# Editing a nanobody against a Bifidobacterium monooxygenase

The target is antibiotic biosynthesis monooxygenase from Bifidobacterium.

Target sequence: MQTILTKCRIKPGKEALAHEWMHFLADHLEEGNATLPDEGVYIETWFLSEEPEGLWMYTYTIVDDVEVQQKQFKHSAHTIDDKHKAYMKECVDYDNIVMLKPSVTLGDYSVFGR

Starting nanobody, numbered sequentially along the chain: QVQLVESGGGSVQPGESLRLSCQASGRNFKDLDMAWYRQAPGKQRELVARILILGITFYGDSAWGRFTISRDNTRNTVYLQMTSLNVEDTAVYYCNGRRVNYYYGAVIEEYWGRGTQVTVSS

Structure prediction before any mutation:
């Protein structure tokens, strides 16, 4: 099980579209949640942050195996993922992306196992 | 220090495939975020594909759906599999490596190869 935080810059001029993208995900929670088991994803949380260099998107993920997740997402048959990928292509500046590893995680995981 | 050496470039016809390799020297290749960039004559260098230390991949607009980046940490090598090549893919392709402080998300060092020429012509 891996905990991953990815931060990436939103392309300048695409800030409104990035907010639209987050509203799209929020409006389709049931469909989006249904894609997660095939990818081995337990939790995926998205943040938008206005910073001095521009708008940044942070994605916090708890996943079984990120290499498996990448394969499953690439070959996903879920129609919601087509729209999601279109937003990614339009909004994300992949020249400005970094991954962060957790320094420490504290938690009461029993609340999720009920 | 890390040194990066590209290979596999060459001349191909439109529609053909080509596989580029980048061999890294030095320790801790598995801790580098790797990428392929390209630069066509008279154009700015652009990102083609990026692969992070955990195998997470990203693709530039020009590569979407046609190219695949992969890495082999046991051989200190990153690959770019290019398919459905067209004349606009003609460029010098550069291997890139970035060492990141994963606790602050900052690039500490960046390494570039010398490039390998890819030419697509009929």
């Amino acid at each position: 099980m891996q905990t991953i935080l990815t931060k990436c810059r939103i392309k300048p001029g695409k800030e409104a579209l990035a907010h639209e993208w987050m509203h799209f995900l929020a409006d389709h929670l049931e469909e989006g949640n249904a894609t997660l088991p095939d990818e081995g994803v337990y939790i995926e949380t998205w943040f938008l942050s206005e910073e001095p260099e521009g708008l940044w998107m942070y994605t916090y993920t708890i996943v079984d195996d990120v290499e498996v997740q990448q394969k499953q997402f690439k070959h996903s048959a879920h129609t919601i993922d087509d729209k999601h990928k279109a937003y990614m292509k339009e909004c994300v500046d992949y020249d400005n992306i970094v991954m962060l590893k957790p320094s420490v995680t504290l938690g009461d995981y029993s609340v999720f196992g009920r | 220090q890390v040194q990066l050496v590209e290979s596999g470039g060459g001349s191909v016809q439109p529609g053909e495939s080509l596989r580029l390799s980048c061999q890294a020297s030095g320790r801790n290749f598995k801790d580098l975020d790797m990428a392929w960039y390209r630069q066509a004559p008279g154009k700015q260098r652009e990102l083609v594909a990026r692969i992070l230390i955990l195998g997470i991949t990203f693709y530039g607009d020009s590569a979407w759906g046609r190219f695949t980046i992969s890495r082999d940490n046991t051989r200190n090598t990153v690959y770019l599999q290019m398919t459905s090549l067209n004349v606009e893919d003609t460029a010098v392709y550069y291997c890139n490596g970035r060492r990141v402080n994963y606790y602050y998300g900052a690039v500490i060092e960046e390494y570039w190869g010398r490039g390998t020429q890819v030419t697509v012509s009929s």

All structures and outcomes here are computed predictions, not measurements.

## Y103S/G105L

In the nanobody's CDR3, Y103 rests against the target's S103, while G105 only grazes target residues K7, V98 and L100. Relative to the running best, still the starting design, Y103S/G105L is predicted to bind worse. The leucine reaches the target's V98 and L100, but the serine finds no stable partner. The added hydrophobic contact may not make up for losing the ring.

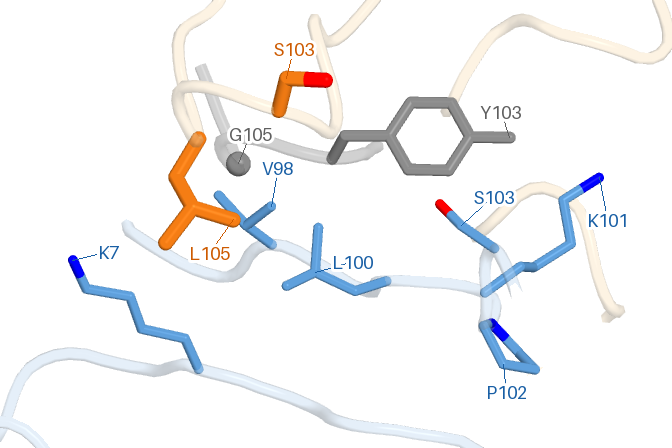
G105L and Y103S near target V98, L100 and S103, with old side chains gray, new ones orange and target residues blue. Dashes in these pictures mark polar contacts in a single prediction; some don't hold up in repeat predictions, and the text doesn't count them.

## T57Y/G105D

T57 in CDR2 hydrogen-bonds through its backbone to the target's Q70, and G105 contributes little contact. Computed scoring places T57Y/G105D below the running best. The tyrosine keeps the backbone bond and leans against Q70, and the aspartate forms a salt bridge with the target's K7. These gains do not explain the decline, although binder Y103 does lose its contact.

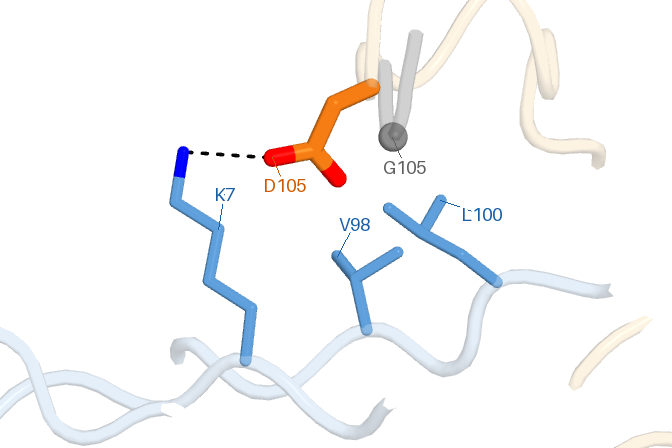
G105D beside target K7, V98 and L100.

## R50K/L54A

Both edits fall in CDR2. R50 forms a salt bridge with the target's D95 and a hydrogen bond to the backbone of its Y94, while L54 lies against target I4 and M99. R50K/L54A is expected to weaken the complex greatly, and no reliable binding arrangement emerges. Lysine keeps the charge but has fewer hydrogen-bonding options, and alanine offers much less greasy surface. Either could be responsible.

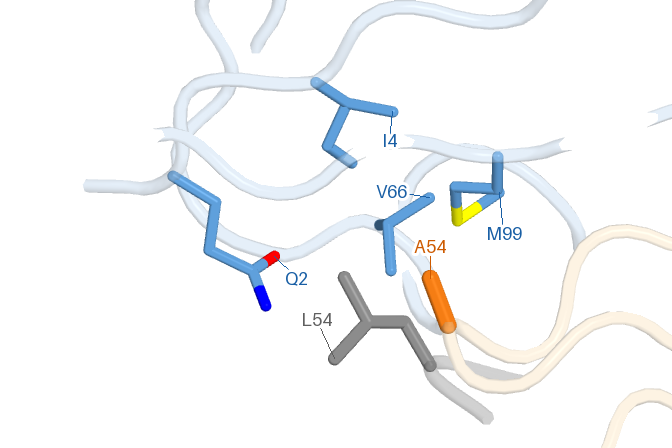
L54A near target I4, V66 and M99.

## L54E/T57S/F58W

Alongside L54 and T57, this mutant changes CDR2's F58, which sits against the target's Y94 and I97. Taken together, the edits appear to disfavor predicted binding strongly. The nanobody cannot be placed with confidence. A charged glutamate beside the target's nonpolar I4 and M99 is a plausible cause, though the other edits may contribute.

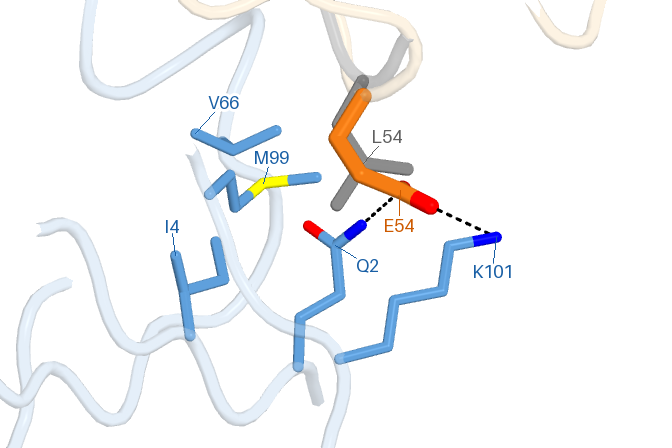
L54E among target I4, V66, M99 and K101.

## R50V/F58W

R50 supplies polar bonds to the target's Y94 and D95, and F58 covers its Y94 and I97. In the R50V/F58W variant, predicted recognition of the target is poorer. The tryptophan keeps the old ring's contacts and adds target M88, so it can be accommodated, at least beside a smaller residue 50. Valine makes neither of the arginine's bonds, which is the likelier cost.

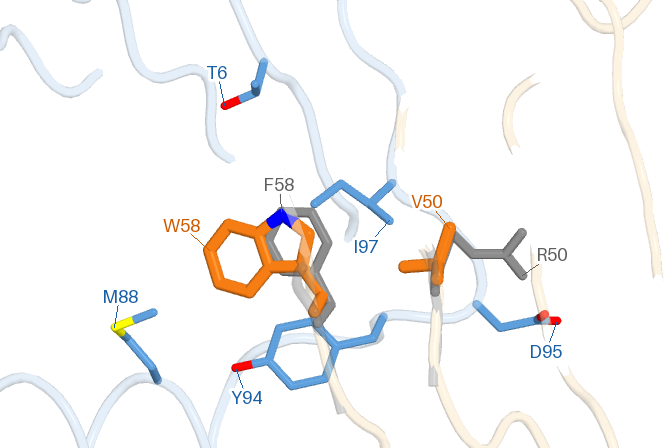
F58W and R50V near target M88, Y94, D95 and I97.

## F58Y/Y102H

F58 meets the target's Y94 and I97, and Y102 in CDR3 lies along its M99 and K101. F58Y/Y102H appears beneficial to modelled binding and becomes the running best. Y58 keeps the same partners. H102 does too, while adding a hydrogen bond to the backbone of target M99 and a backbone-to-backbone bond with K101. Binder Y103 shifts from the target's S103 to its K101 and P102. The compact histidine may let CDR3 settle closer, though neither edit is tested alone.

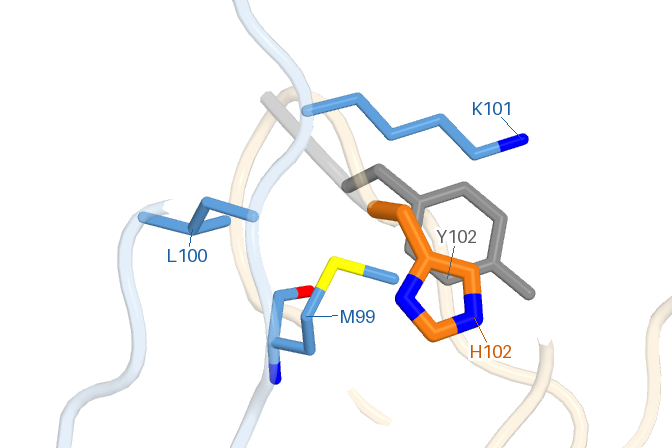
Y102H alongside target M99, L100 and K101.

## R50Q/Y104W

R50 pairs with the target's D95, whereas Y104 in CDR3 only brushes its L100. Relative to the running best, R50Q/Y104W is predicted to bind far worse. The model finds no dependable fit. Neutral glutamine cannot replace a salt bridge, and the bulky tryptophan could be a further burden.

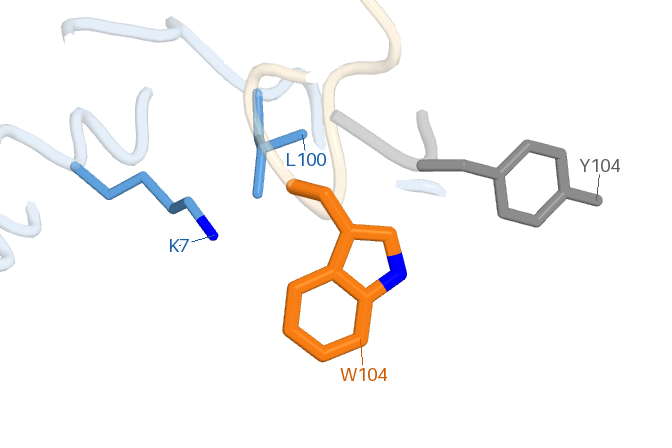
Y104W near target K7 and L100, with the variant laid onto the earlier design's pose.

## L54Y/H102L

In the running best, L54 nestles against the target's V66 and M99, and H102 bonds to the target backbone at M99 and K101. Computed scoring places L54Y/H102L far below that design, with the binding geometry left uncertain. Leucine cannot form histidine's side-chain hydrogen bond, and tyrosine may be too large for position 54.

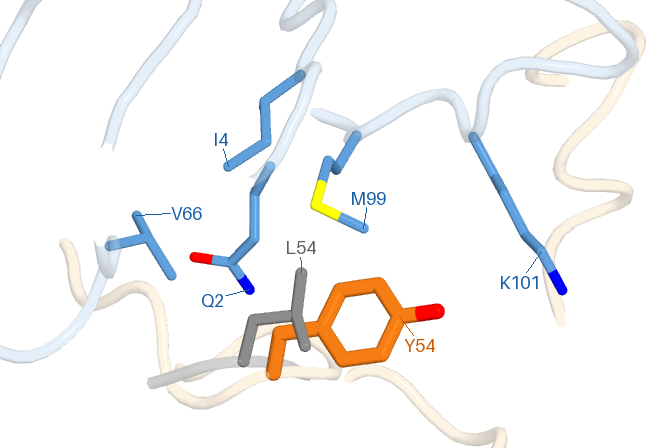
L54Y among target I4, V66, M99 and K101.

## R50T/L54N

These edits replace R50, partner of the target's D95, and L54, which touches its V66 and M99. R50T/L54N is expected to weaken the complex severely. No trustworthy docked structure results. Threonine is short and uncharged, and asparagine puts a polar amide against a hydrophobic patch, so both substitutions probably suit their surroundings poorly.

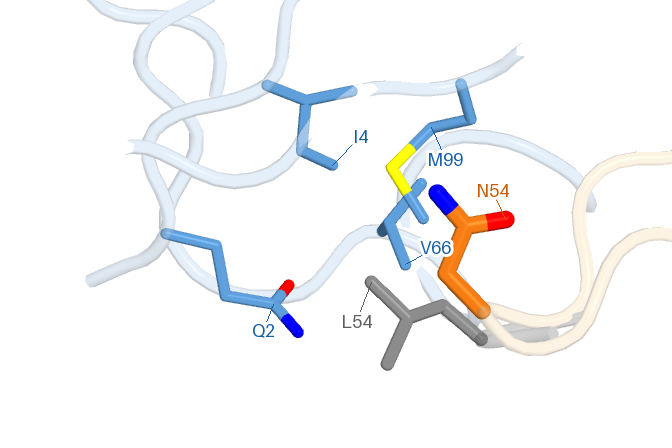
L54N near target I4, V66 and M99, with the variant laid onto the earlier design's pose.

## Y58A/Y104T

Y58 spans the target's Y94 and I97, and Y104 is at the fringe of its L100. As a pair, Y58A/Y104T appears to favor predicted binding, and both edits are carried forward. A58 still touches Y94 but lets go of I97, which binder L52 now reaches, and binder I56 picks up target M99. T104 remains peripheral. CDR2 may be repacking around the smaller residue, but the gain cannot be assigned to either edit.

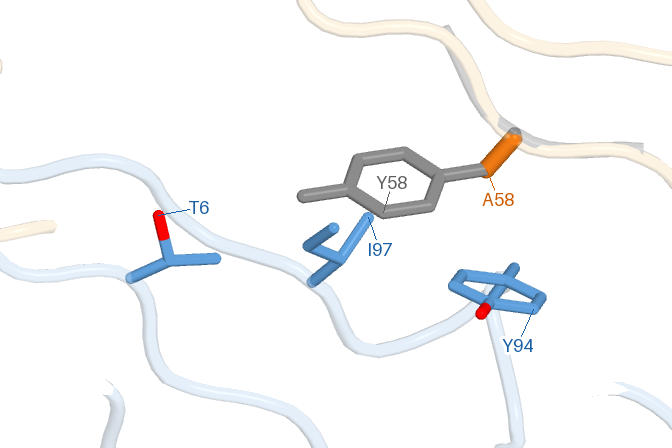
Y58A near target T6, Y94 and I97.

## G55N/A58Y

G55 in CDR2 skims the target's helical residues E67 and Q70, while A58 touches its Y94. In the G55N/A58Y variant, predicted recognition is about the same, so the running best stays. N55 hydrogen-bonds to target E67, and Y58 regains I97. However, binder L52 loses I97 and framework residue W64 loses the target's K89. The gains and losses may cancel.

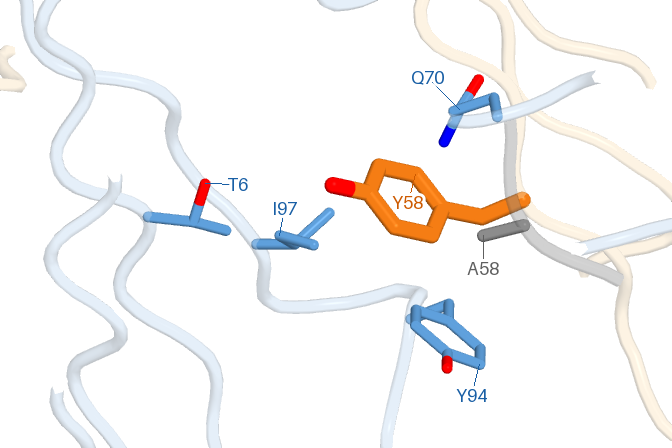
A58Y with target T6, Q70, Y94 and I97.

## K30R/A58Y/Y103Q

K30 in CDR1 has no lasting contact, A58 touches the target's Y94, and Y103 lies against its K101 and P102. K30R/A58Y/Y103Q appears detrimental to modelled binding. R30 stays out of the interface and Y58 recovers target I97, but Q103 makes only glancing contacts, and binder H102 no longer presses against target M99. Losing the flat ring at 103 is the likeliest reason, echoing the serine mutant.

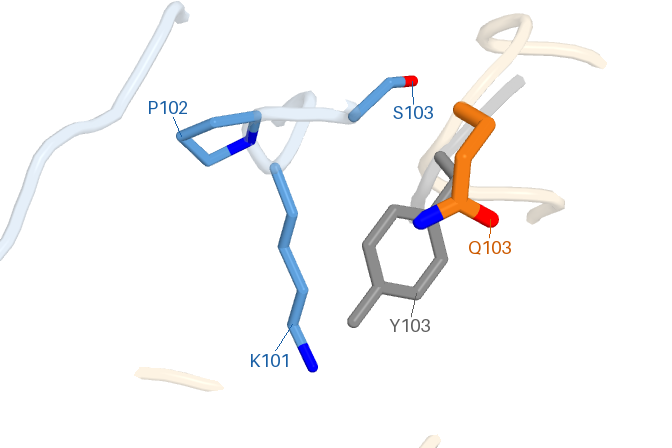
Y103Q beside target K101, P102 and S103.

## G55N/I56L/A58Y

This mutant revisits G55, near the target's E67, and A58, on its Y94. It also changes I56, which contacts target V66, Q70 and M99. Relative to the running best, G55N/I56L/A58Y is predicted to bind better, and it takes over. N55 bonds to E67, Y58 covers Y94 and I97, and L56 keeps isoleucine's partners. Binder R98 gains a salt bridge with target D95, while H102 loses some contact with M99.

Because G55N/A58Y alone came out level, I56L makes the difference in this background. Leucine branches farther from the backbone and may fit more comfortably between the target's helix and strand.

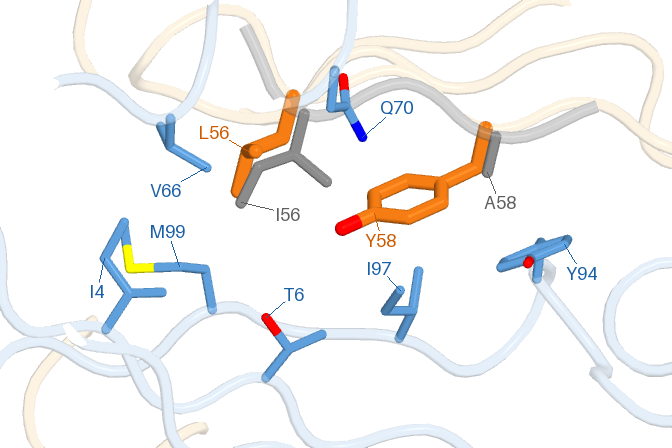
I56L and A58Y near target V66, Q70, Y94, I97 and M99.

## L56H/T57D/Y58R

L56 touches the target's V66, Q70 and M99, T57 now has two hydrogen bonds to its Q70, and Y58 covers its Y94 and I97. Computed scoring places L56H/T57D/Y58R far below the running best. The prediction settles on no convincing complex. Polar and charged groups probably disrupt this largely hydrophobic stretch of the interface, though no single edit can be blamed.

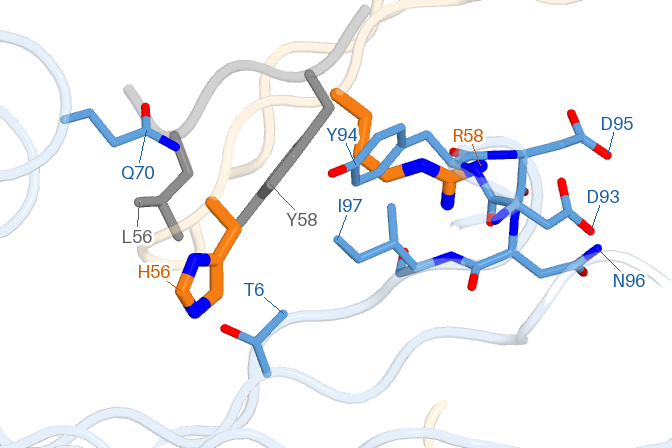
Y58R and L56H near target Q70, Y94, D95 and I97, with the variant laid onto the earlier design's pose.

## L54I/N101W

L54 sits against the target's V66 and M99, and N101 in CDR3 scarcely reaches its L100. L54I/N101W is expected to weaken the complex. I54 keeps M99 but trades V66 for target I4, while W101 finds no steady partner. Binder L56 loses target M99, and Y103 loses P102. Side-chain shape may matter at 54 as well as hydrophobicity, although the tryptophan could also be unsettling CDR3.

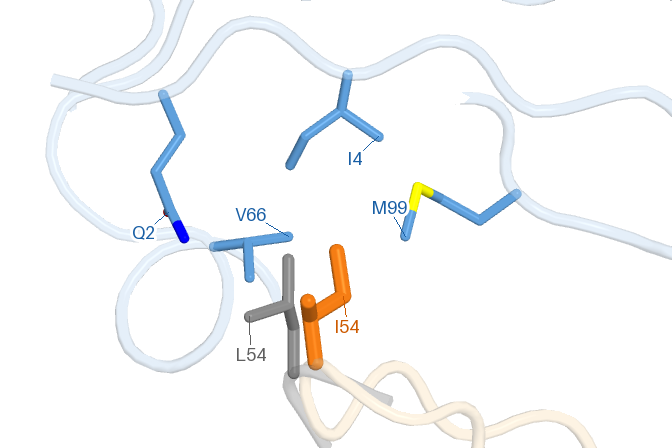
L54I near target I4, V66 and M99.

## N55G/Y103I

N55 hydrogen-bonds to the target's E67, and Y103 rests on its K101 and P102. Taken together, N55G/Y103I appears to disfavor predicted binding. Glycine gives up the bond, isoleucine only grazes target L100, and binder L54 slips off target V66. Either edit could account for the drop, but isoleucine, like serine and glutamine, fails to reproduce the tyrosine's contacts.

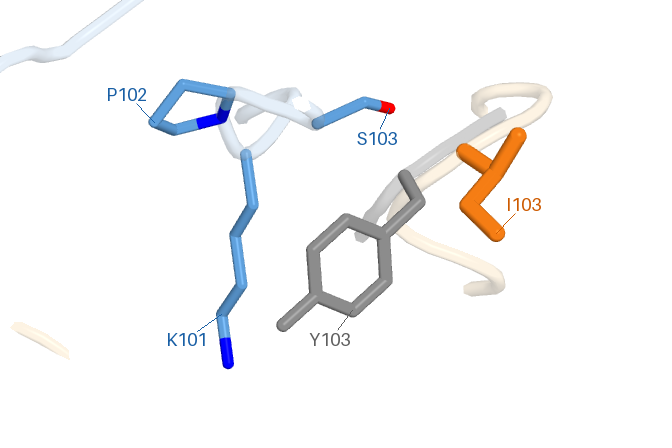
Y103I beside target K101, P102 and S103.

## The best design overall

The design reached with G55N/I56L/A58Y is the overall best. It differs from the start by G55N/I56L/F58Y/Y102H/Y104T, has a confidently modelled interface and is predicted to bind far better.

Final sequence: QVQLVESGGGSVQPGESLRLSCQASGRNFKDLDMAWYRQAPGKQRELVARILILNLTYYGDSAWGRFTISRDNTRNTVYLQMTSLNVEDTAVYYCNGRRVNHYTGAVIEEYWGRGTQVTVSS

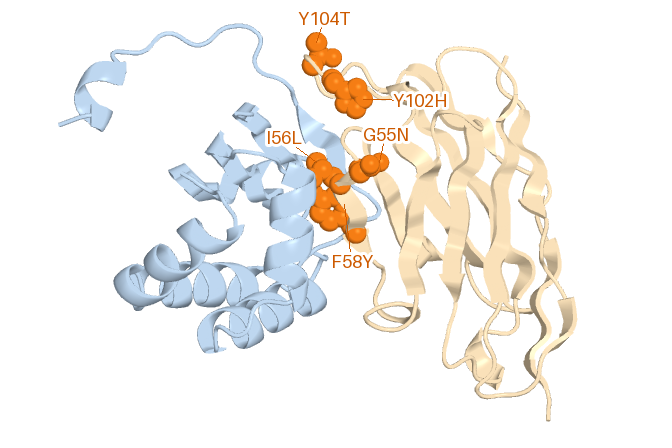
The whole final complex, with the target pale blue, the binder pale orange and side chains that differ from the start as orange spheres.

## What this target wants from a binder

The predictions favor a polar anchor at the target's D95, engaged by binder R50, R98 and framework Y37. Every mutant replacing R50 fares worse, even with lysine, although each also carries another edit.

They also favor hydrophobic CDR2 side chains over the target's V66 and M99, with leucine at 54 and 56 and isoleucine at 53. Beside these, binder N55 and T57 hydrogen-bond to the target's E67 and Q70. Position 58 is more forgiving, since both tyrosine and alanine appear in improved designs against target Y94. Framework residues L47, D61 and W64 add contacts with target Y94, K11 and K89, respectively.

In CDR3, the favored arrangement has histidine at 102 bonding to the target backbone at M99 and K101, and tyrosine at 103 lying on target K101 and P102. Position 104 needs no large side chain.

The predictions argue against removing R50, putting small, polar or bulky residues at 54, making 56 to 58 polar and charged all at once, or giving up the ring at 103. Extra contacts at 105 bring no net predicted gain in the combinations tried.